The starting design is a 120-residue nanobody (VHH) that sits against a PilZ domain-containing protein from Sphingomonas, using its framework as well as its three CDR loops.

Target sequence: MSVQPIDAHEQRANLRLTLHAEGRLSEPYAGQHGIELLDISSTGARISTYRRFHTGQTLYLTVDQLRSIKCEVRWSRPGEVGVAFERPLHVAILEHLAAAHRT

Starting nanobody: QVQLVESGGGMVQPGGSLRLSCAASGFTDRNYLMSWVRRAPGKGPEWVSTINGGGDITSYADSVKGRFTISRDNAKNTLYLQMNSLKPEDTALYYCATLSLSDYYGFAHWGQGTQVTVSS

The predicted pose of the binder on its target:
């Protein structure tokens, strides 16, 4: 609603970062699980996990100090899940993650 | 209550320099990013640069890399943007803004902005 002036999709809408960052996935009413973030873009992420999830399931992703990114499962397979974010991540977030994991 | 106040804008000729400041107050921790965002006449907001709470992780839009430097002085709670080699296309209202790393849906707090005009 109030994000239209700050929507930065136009600057780097197709940016996708390959990284191996530790994180957590949270299920409503079911707790948190350790995961590895394999890649991330403004619209979604690919995540390594032993858990299986259902397409359409709501999850919350935490990586570094980025907390509770609301996402929806797009696909799940053994060892891996793909999620879409409810709202696109701002380019500042992606560039921050790129800078934080570039070493 | 978080407050952000920008200053340091002005008129300069192409090739000139300016240093913007943003006085910040009311933060309870450093779990946020601080950013400069600009709005040129007739255009939407454009992200310029971001620095983390510790000051050690910085990033820049391609249009300003190599010309602009973001920094912060945490003892003074002040954010800076050193702008060198200014071009007419850098003309904009520059805002200091925050993005919470804990509860984020875009920039949470904004200053009122400071005008930068680059013209011969």
């Amino acid at each position: 609603m109030s994000v239209q002036p700050i929507d930065a999709h136009e600057q780097r809408a197709n940016l996708r970062l390959t990284l191996h960052a530790e994180g957590r996935l949270s299920e409503p009413y079911a707790g948190q699980h350790g995961i590895e973030l394999l890649d991330i873009s403004s619209t979604g992420a690919r995540i390594s996990t032993y858990r299986r999830f259902h397409t359409g399931q709501t999850l919350y992703l935490t990586v570094d100090q980025l907390r509770s990114i609301k996402c929806e499962v797009r696909w799940s397979r053994p060892g891996e899940v793909g999620v879409a974010f409810e709202r696109p991540l701002h380019v500042a977030i992606l560039e921050h993650l790129a800078a934080a994991h570039r070493t | 209550q978080v407050q952000l106040v920008e200053s340091g804008g002005g008129m300069v000729q192409p090739g000139g320099s300016l240093r913007l400041s943003c006085a910040a107050s009311g933060f309870t921790d450093r779990n946020y990013l601080m950013s400069w965002v600009r709005r040129a006449p007739g255009k939407g907001p454009e992200w310029v640069s971001t620095i983390n709470g510790g000051g050690d992780i910085t990033s820049y839009a391609d249009s300003v890399k190599g010309r602009f430097t973001i920094s912060r002085d945490n003892a003074k709670n002040t954010l800076y943007l050193q702008m060198n080699s200014l071009k007419p296309e850098d003309t904009a209202l520059y805002y200091c803004a925050t993005l919470s790393l804990s509860d984020y849906y875009g920039f949470a707090h904004w200053g009122q902005g400071t005008q930068v005009t680059v013209s011969s």

Residues are numbered sequentially along each chain, with no antibody numbering scheme. All structures and binding outcomes here are computed, and none has been measured.

The site centres on a target helix running from about Val91 to Ala100. The nanobody's Leu33 (CDR1), Ile57 and Ser59 (CDR2), and framework Trp47 lie along it. In CDR3, Leu99 meets target His90 and Ile93, while Leu101, Tyr104 and Tyr105 cover a neighbouring target patch of Gln65, Leu66, Ile69, Arg87 and Leu89. Near the target's N-terminus, binder Asp62 forms a salt bridge with Arg12, and binder Trp110 rests on Ile6.

Variant Y104P brings a predicted gain in affinity. The tyrosine lies against target Leu66, Ile69 and Leu89. Proline keeps these partners, adds Ile93 and makes a main-chain hydrogen bond with the backbone of target His90. Nearby, binder Leu99 reaches Ala92, Tyr105 reaches Leu89, and Asp103 forms a salt bridge with Arg87. Proline's compact, nonpolar ring restricts the backbone, so it may hold CDR3 in a shape that suits this hydrophobic patch. This variant becomes the current lead.

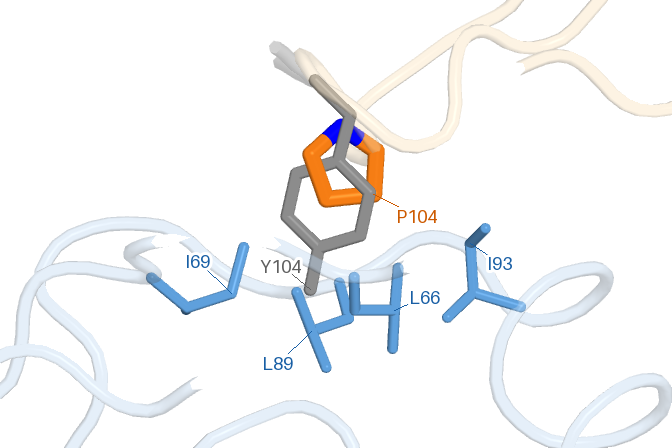
Y104P, with the old side chain in gray, the new one in orange, and target Leu66, Ile69, Leu89 and Ile93 in blue. Only one of the repeated predictions is pictured each time, with dashes for its possible hydrogen bonds; the description keeps to bonds found in a majority of the models.

With T58S, the binder is predicted to hold the target about as tightly as the current lead does. This CDR2 threonine only grazes target Ala99, and serine grazes Ala99 and Arg102. A methyl group at the rim probably has little to contribute. The swap is not kept.

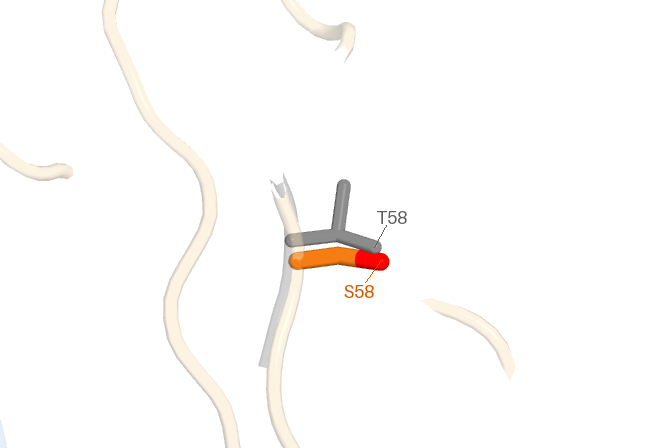
T58S, with no target residue near enough to be drawn.

Predicted binding after S59V is essentially unchanged. Valine leans on target Glu95 just as serine does, suggesting that the hydroxyl is dispensable here. Binder Leu101 loses touch with Leu66 at no evident net cost, and the current lead stays.

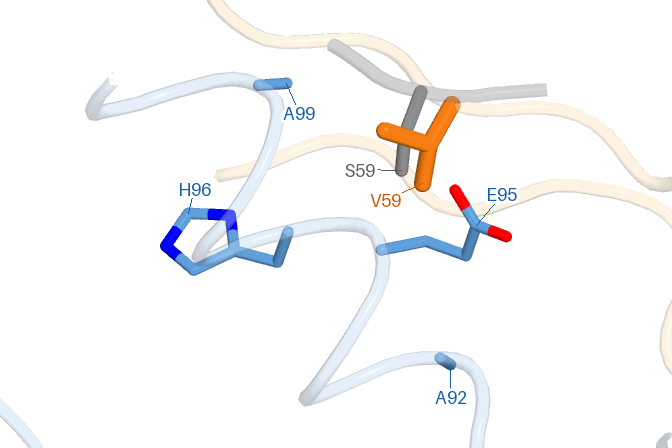
S59V beside target Ala92, Glu95, His96 and Ala99.

The combination N52H/L101Y/P104W greatly weakens predicted affinity. In CDR2, His52 makes firmer contact with target His96 than asparagine does, but Tyr101 leaves target Gln65 and Leu66 for Arg67. Trp104 retains proline's contacts and adds a hydrogen bond to the Arg67 backbone, while binder Asp103 loses its salt bridge and Leu99 loses Ala92. Two larger rings may strain CDR3, though no single swap can be blamed. New contacts alone do not make a better design, and all three swaps are dropped.

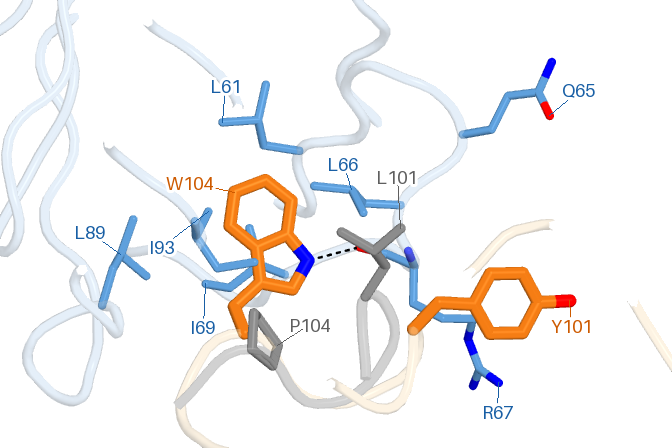
P104W and L101Y among target residues including Gln65, Leu66, Arg67, Ile69 and Ile93.

Against the current lead, L33Q/L99I/F107H ranks far lower for predicted binding. Before the swaps, binder Leu33 touches His96, Leu99 touches His90, Ala92 and Ile93, and CDR3's Phe107 touches His90. The variant cannot be placed reliably on the target, so its contacts are unknown. Making two hydrophobic positions polar is a plausible cause, and the set is discarded.

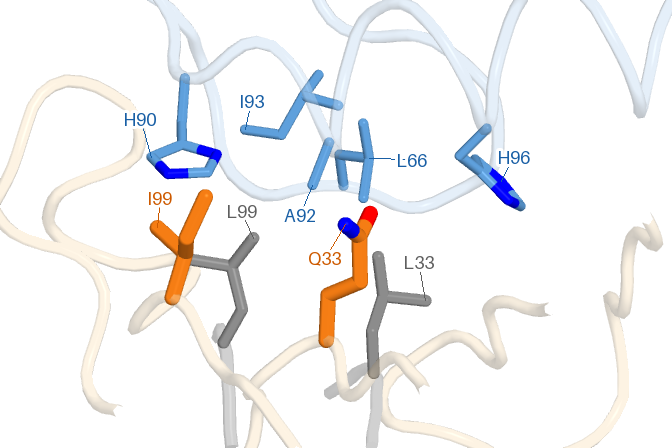
L99I and L33Q with target Leu66, His90, Ala92, Ile93 and His96.

Variant L33H/T50V/Y105M gives a predicted loss of affinity. His33 hydrogen-bonds to target His96, and Val50 in CDR2 presses on Ala92 and His96, where threonine only brushes Ala92. Further hydrogen bonds appear elsewhere. However, Met105 keeps target Arg87 but gives up Leu89, binder Leu99 loses His90, and Pro104 loses Leu66. Looser CDR3 packing may outweigh the new hydrogen bonds, which must compete with water. The current lead stands.

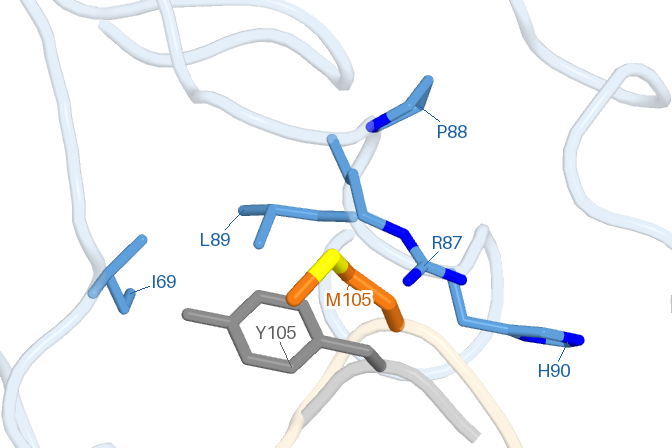
Y105M near target Ile69, Arg87, Pro88, Leu89 and His90.

With S59G/L101V/F107L, the binder is expected to bind much less tightly. Each swap shrinks a side chain that touches the target: Ser59 at Glu95, Leu101 at Gln65 and Leu66, and Phe107 at His90. No trustworthy arrangement of the complex emerges, so lost packing is only a guess at the cause. None of the swaps is carried forward.

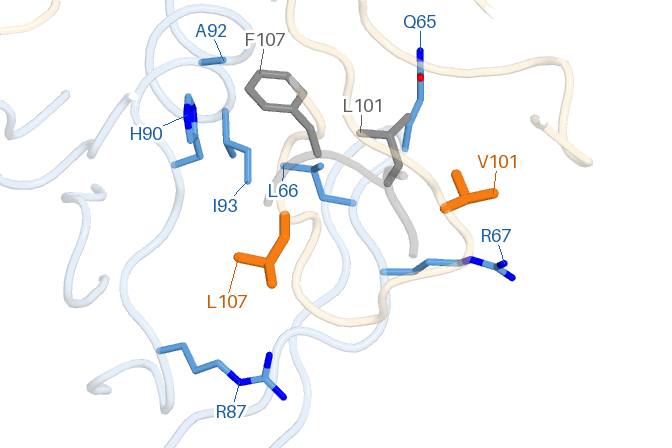
L101V and F107L with target residues including Gln65, Leu66, His90 and Ile93.

Predicted binding improves after L101W. Leucine reaches target Gln65 and Leu66, whereas the broad indole also extends to Ile93 and His96 on the helix. Binder Leu33 gains Ile93 and Asn52 settles against His96. In exchange, the Asp103 salt bridge goes, Leu99 loses Ala92 and Pro104 loses Ile69. Bridging the patch and the helix may account for the gain over leucine. This variant, carrying Y104P/L101W, becomes the current lead.

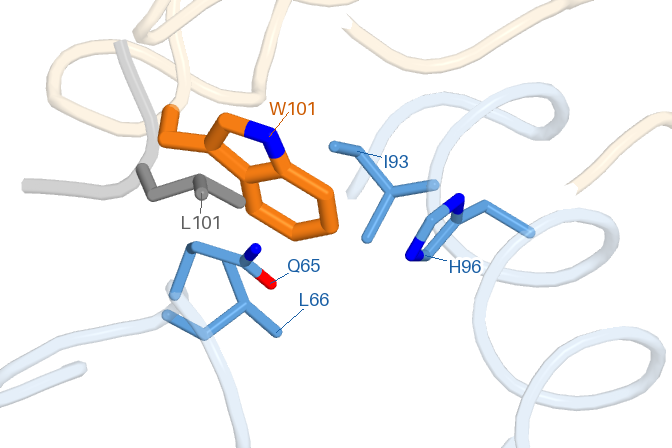
L101W beside target Gln65, Leu66, Ile93 and His96.

The swap P104L sharply weakens predicted affinity. Leucine touches target Leu66, Ile69 and Ile93, but loses Leu89 and the backbone hydrogen bond with His90. Binder Trp101 also slips off Ile93, and Asn52 off His96. Hydrophobicity alone seems insufficient here, which supports the idea that proline shapes the loop. Pro104 stays.

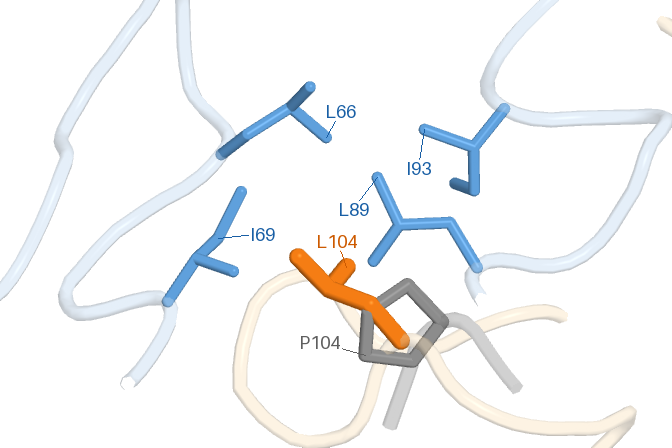
P104L with target Leu66, Ile69, Leu89 and Ile93.

Compared with the current lead, L99I ranks about equally for predicted binding. Both isomers rest on target His90 and Ile93, so this spot apparently tolerates either branching pattern. The current lead keeps its leucine.

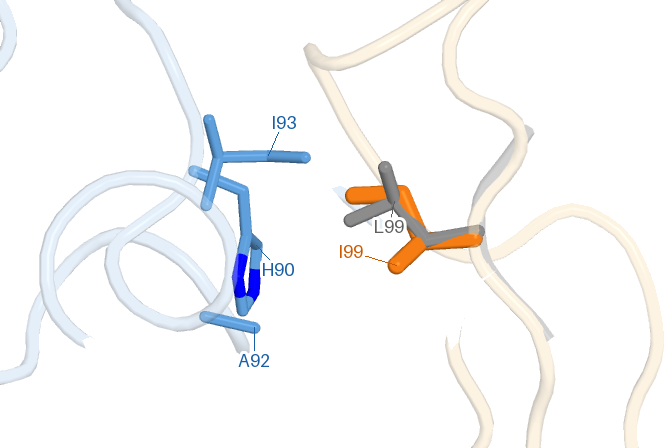
L99I next to target His90, Ala92 and Ile93.

Variant P104D/Y105N/F107M shows a predicted drop in affinity. Asp104 forms a salt bridge with target Arg87 but forfeits proline's hydrophobic contacts and backbone hydrogen bond. Asn105 merely skims the surface around Arg87 and Leu89, where tyrosine sits firmly, and Met107 lets go of His90 without finding a stable partner. The whole binder shifts. Small polar groups probably suit this largely nonpolar patch poorly, although the three effects cannot be separated. The variant is set aside.

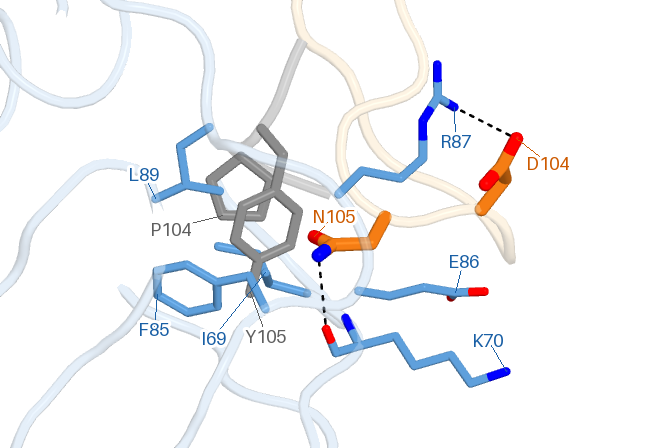
Y105N and P104D, with the old binder superimposed on the new pose, near target residues including Ile69, Arg87 and Leu89.

With W101A, the modelled binder holds the target less tightly. Alanine retains target Gln65 but loses Leu66, Ile93 and His96, and binder Leu33 and Asn52 lose the contacts that came with tryptophan. The Asp103 salt bridge and Pro104's contact with Ile69 return, but apparently cannot make up for so short a side chain. Trp101 is retained.

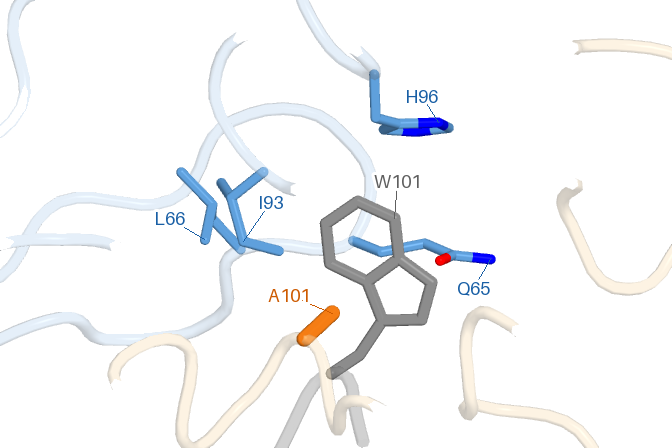
W101A with target Gln65, Leu66, Ile93 and His96.

Predicted binding after L33F/N52H/T58V is greatly reduced. In the current lead, binder Leu33 touches Ile93 and shares His96 with Asn52, while Thr58 hardly reaches Ala99. Two new rings might crowd target His96, but the variant's placement is too uncertain to tell. The swaps are dropped.

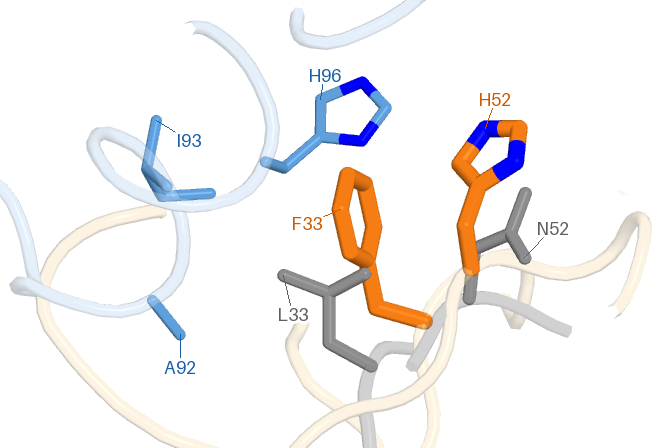
L33F and N52H beside target Ala92, Ile93 and His96.

The swap D103E leaves predicted affinity about as it is. Aspartate makes only glancing contact with target Arg87 in the current lead, and the longer glutamate has no consistent partner. The binder shifts, gaining CDR1 contacts with target Gln65 and Leu66 while losing some with Val91, Ile93 and His96. These changes may cancel out, and Asp103 stays.

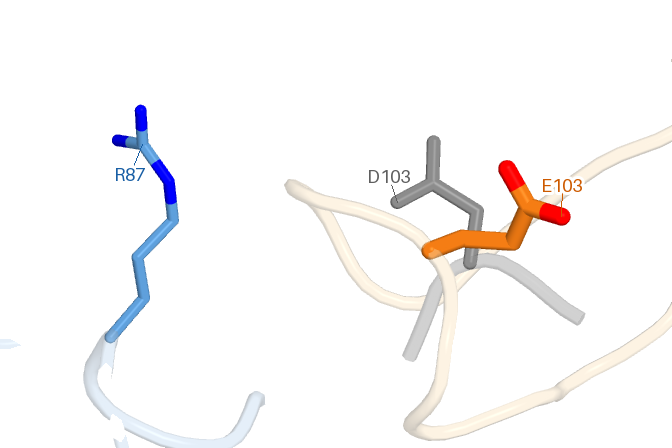
D103E near target Arg87.

Set against the current lead, W101Q ranks about level for predicted binding. Like alanine, glutamine keeps only target Gln65, and again binder Leu33 loses Ile93 and Asn52 loses His96, though Leu99 regains Ala92. The contacts do not explain why glutamine matches tryptophan when alanine does not, so the indole's reach cannot be the whole story. The current lead is unchanged.

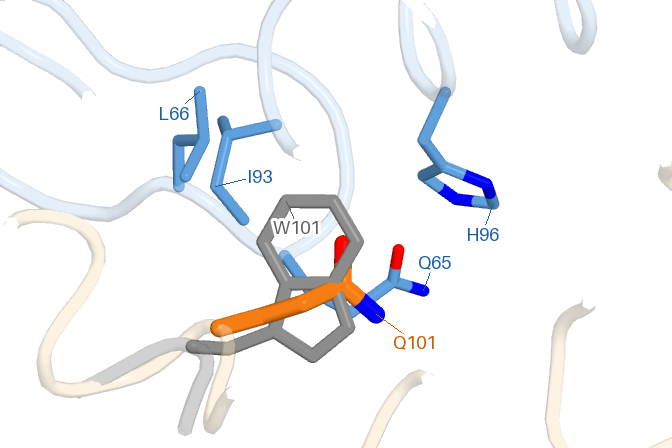
W101Q alongside target Gln65, Leu66, Ile93 and His96.

Variant L99I/G106S/F107Y yields a predicted gain in affinity. Ile99 keeps target His90 and Ile93. Ser106 brushes His90, as glycine does, and now Asp7 too. Tyr107 preserves phenylalanine's contact with His90 and adds packing against Ile6 and a backbone hydrogen bond to Asp7, tying CDR3 to the target's N-terminal segment. Since L99I alone is neutral, the gain probably involves G106S, F107Y or both. All three swaps are kept.

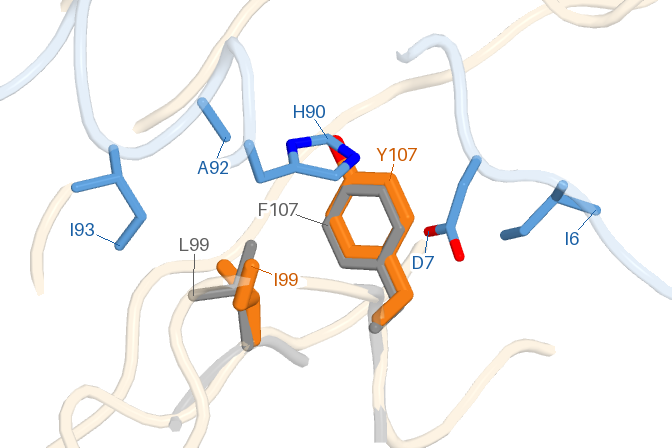
F107Y and L99I with target Ile6, Asp7, His90, Ala92 and Ile93.

The best design overall therefore carries L99I/L101W/Y104P/G106S/F107Y. Its predicted binding is far better than the starting design's, and its interface is modelled with confidence.

Final nanobody: QVQLVESGGGMVQPGGSLRLSCAASGFTDRNYLMSWVRRAPGKGPEWVSTINGGGDITSYADSVKGRFTISRDNAKNTLYLQMNSLKPEDTALYYCATISWSDPYSYAHWGQGTQVTVSS

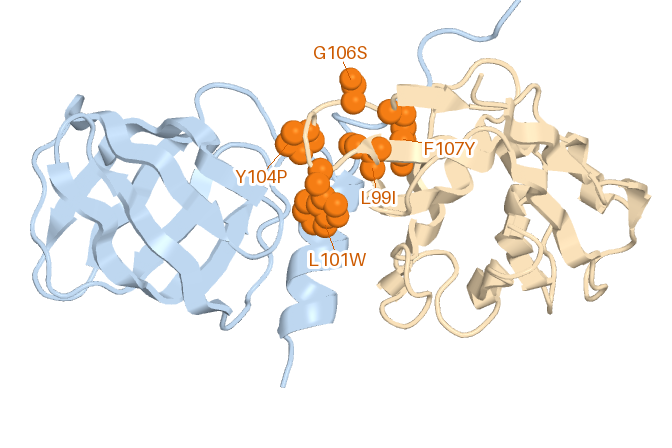
The whole final complex, with the target in pale blue, the binder in pale orange and the side chains that differ from the start as orange spheres.

For this target, the predictions favor a CDR3 that fits closely over Leu66, Leu89, His90 and Ile93. The clearest preference is proline at binder position 104, with its backbone hydrogen bond to His90. Position 101 does better with tryptophan than with leucine or alanine, although glutamine serves about as well. Position 99 accepts leucine or isoleucine. Tyrosine at 105 and the pairing of Ser106 with Tyr107, which reaches target Ile6 and Asp7, are also favored, though only on evidence from combined swaps. Binder Leu33, Trp47, Asn52 and Ile57 line the helix, while Asp62 and Trp110 hold the N-terminal segment. Positions 58, 59 and 103 tolerate the modest single swaps tried, without benefit.

The predictions argue against leucine at 104 and alanine at 101. With less certainty about the individual swaps, they also disfavor combinations that put rings at binder positions 33 or 52 beside target His96, or that replace the aromatics at 105 and 107 with smaller side chains.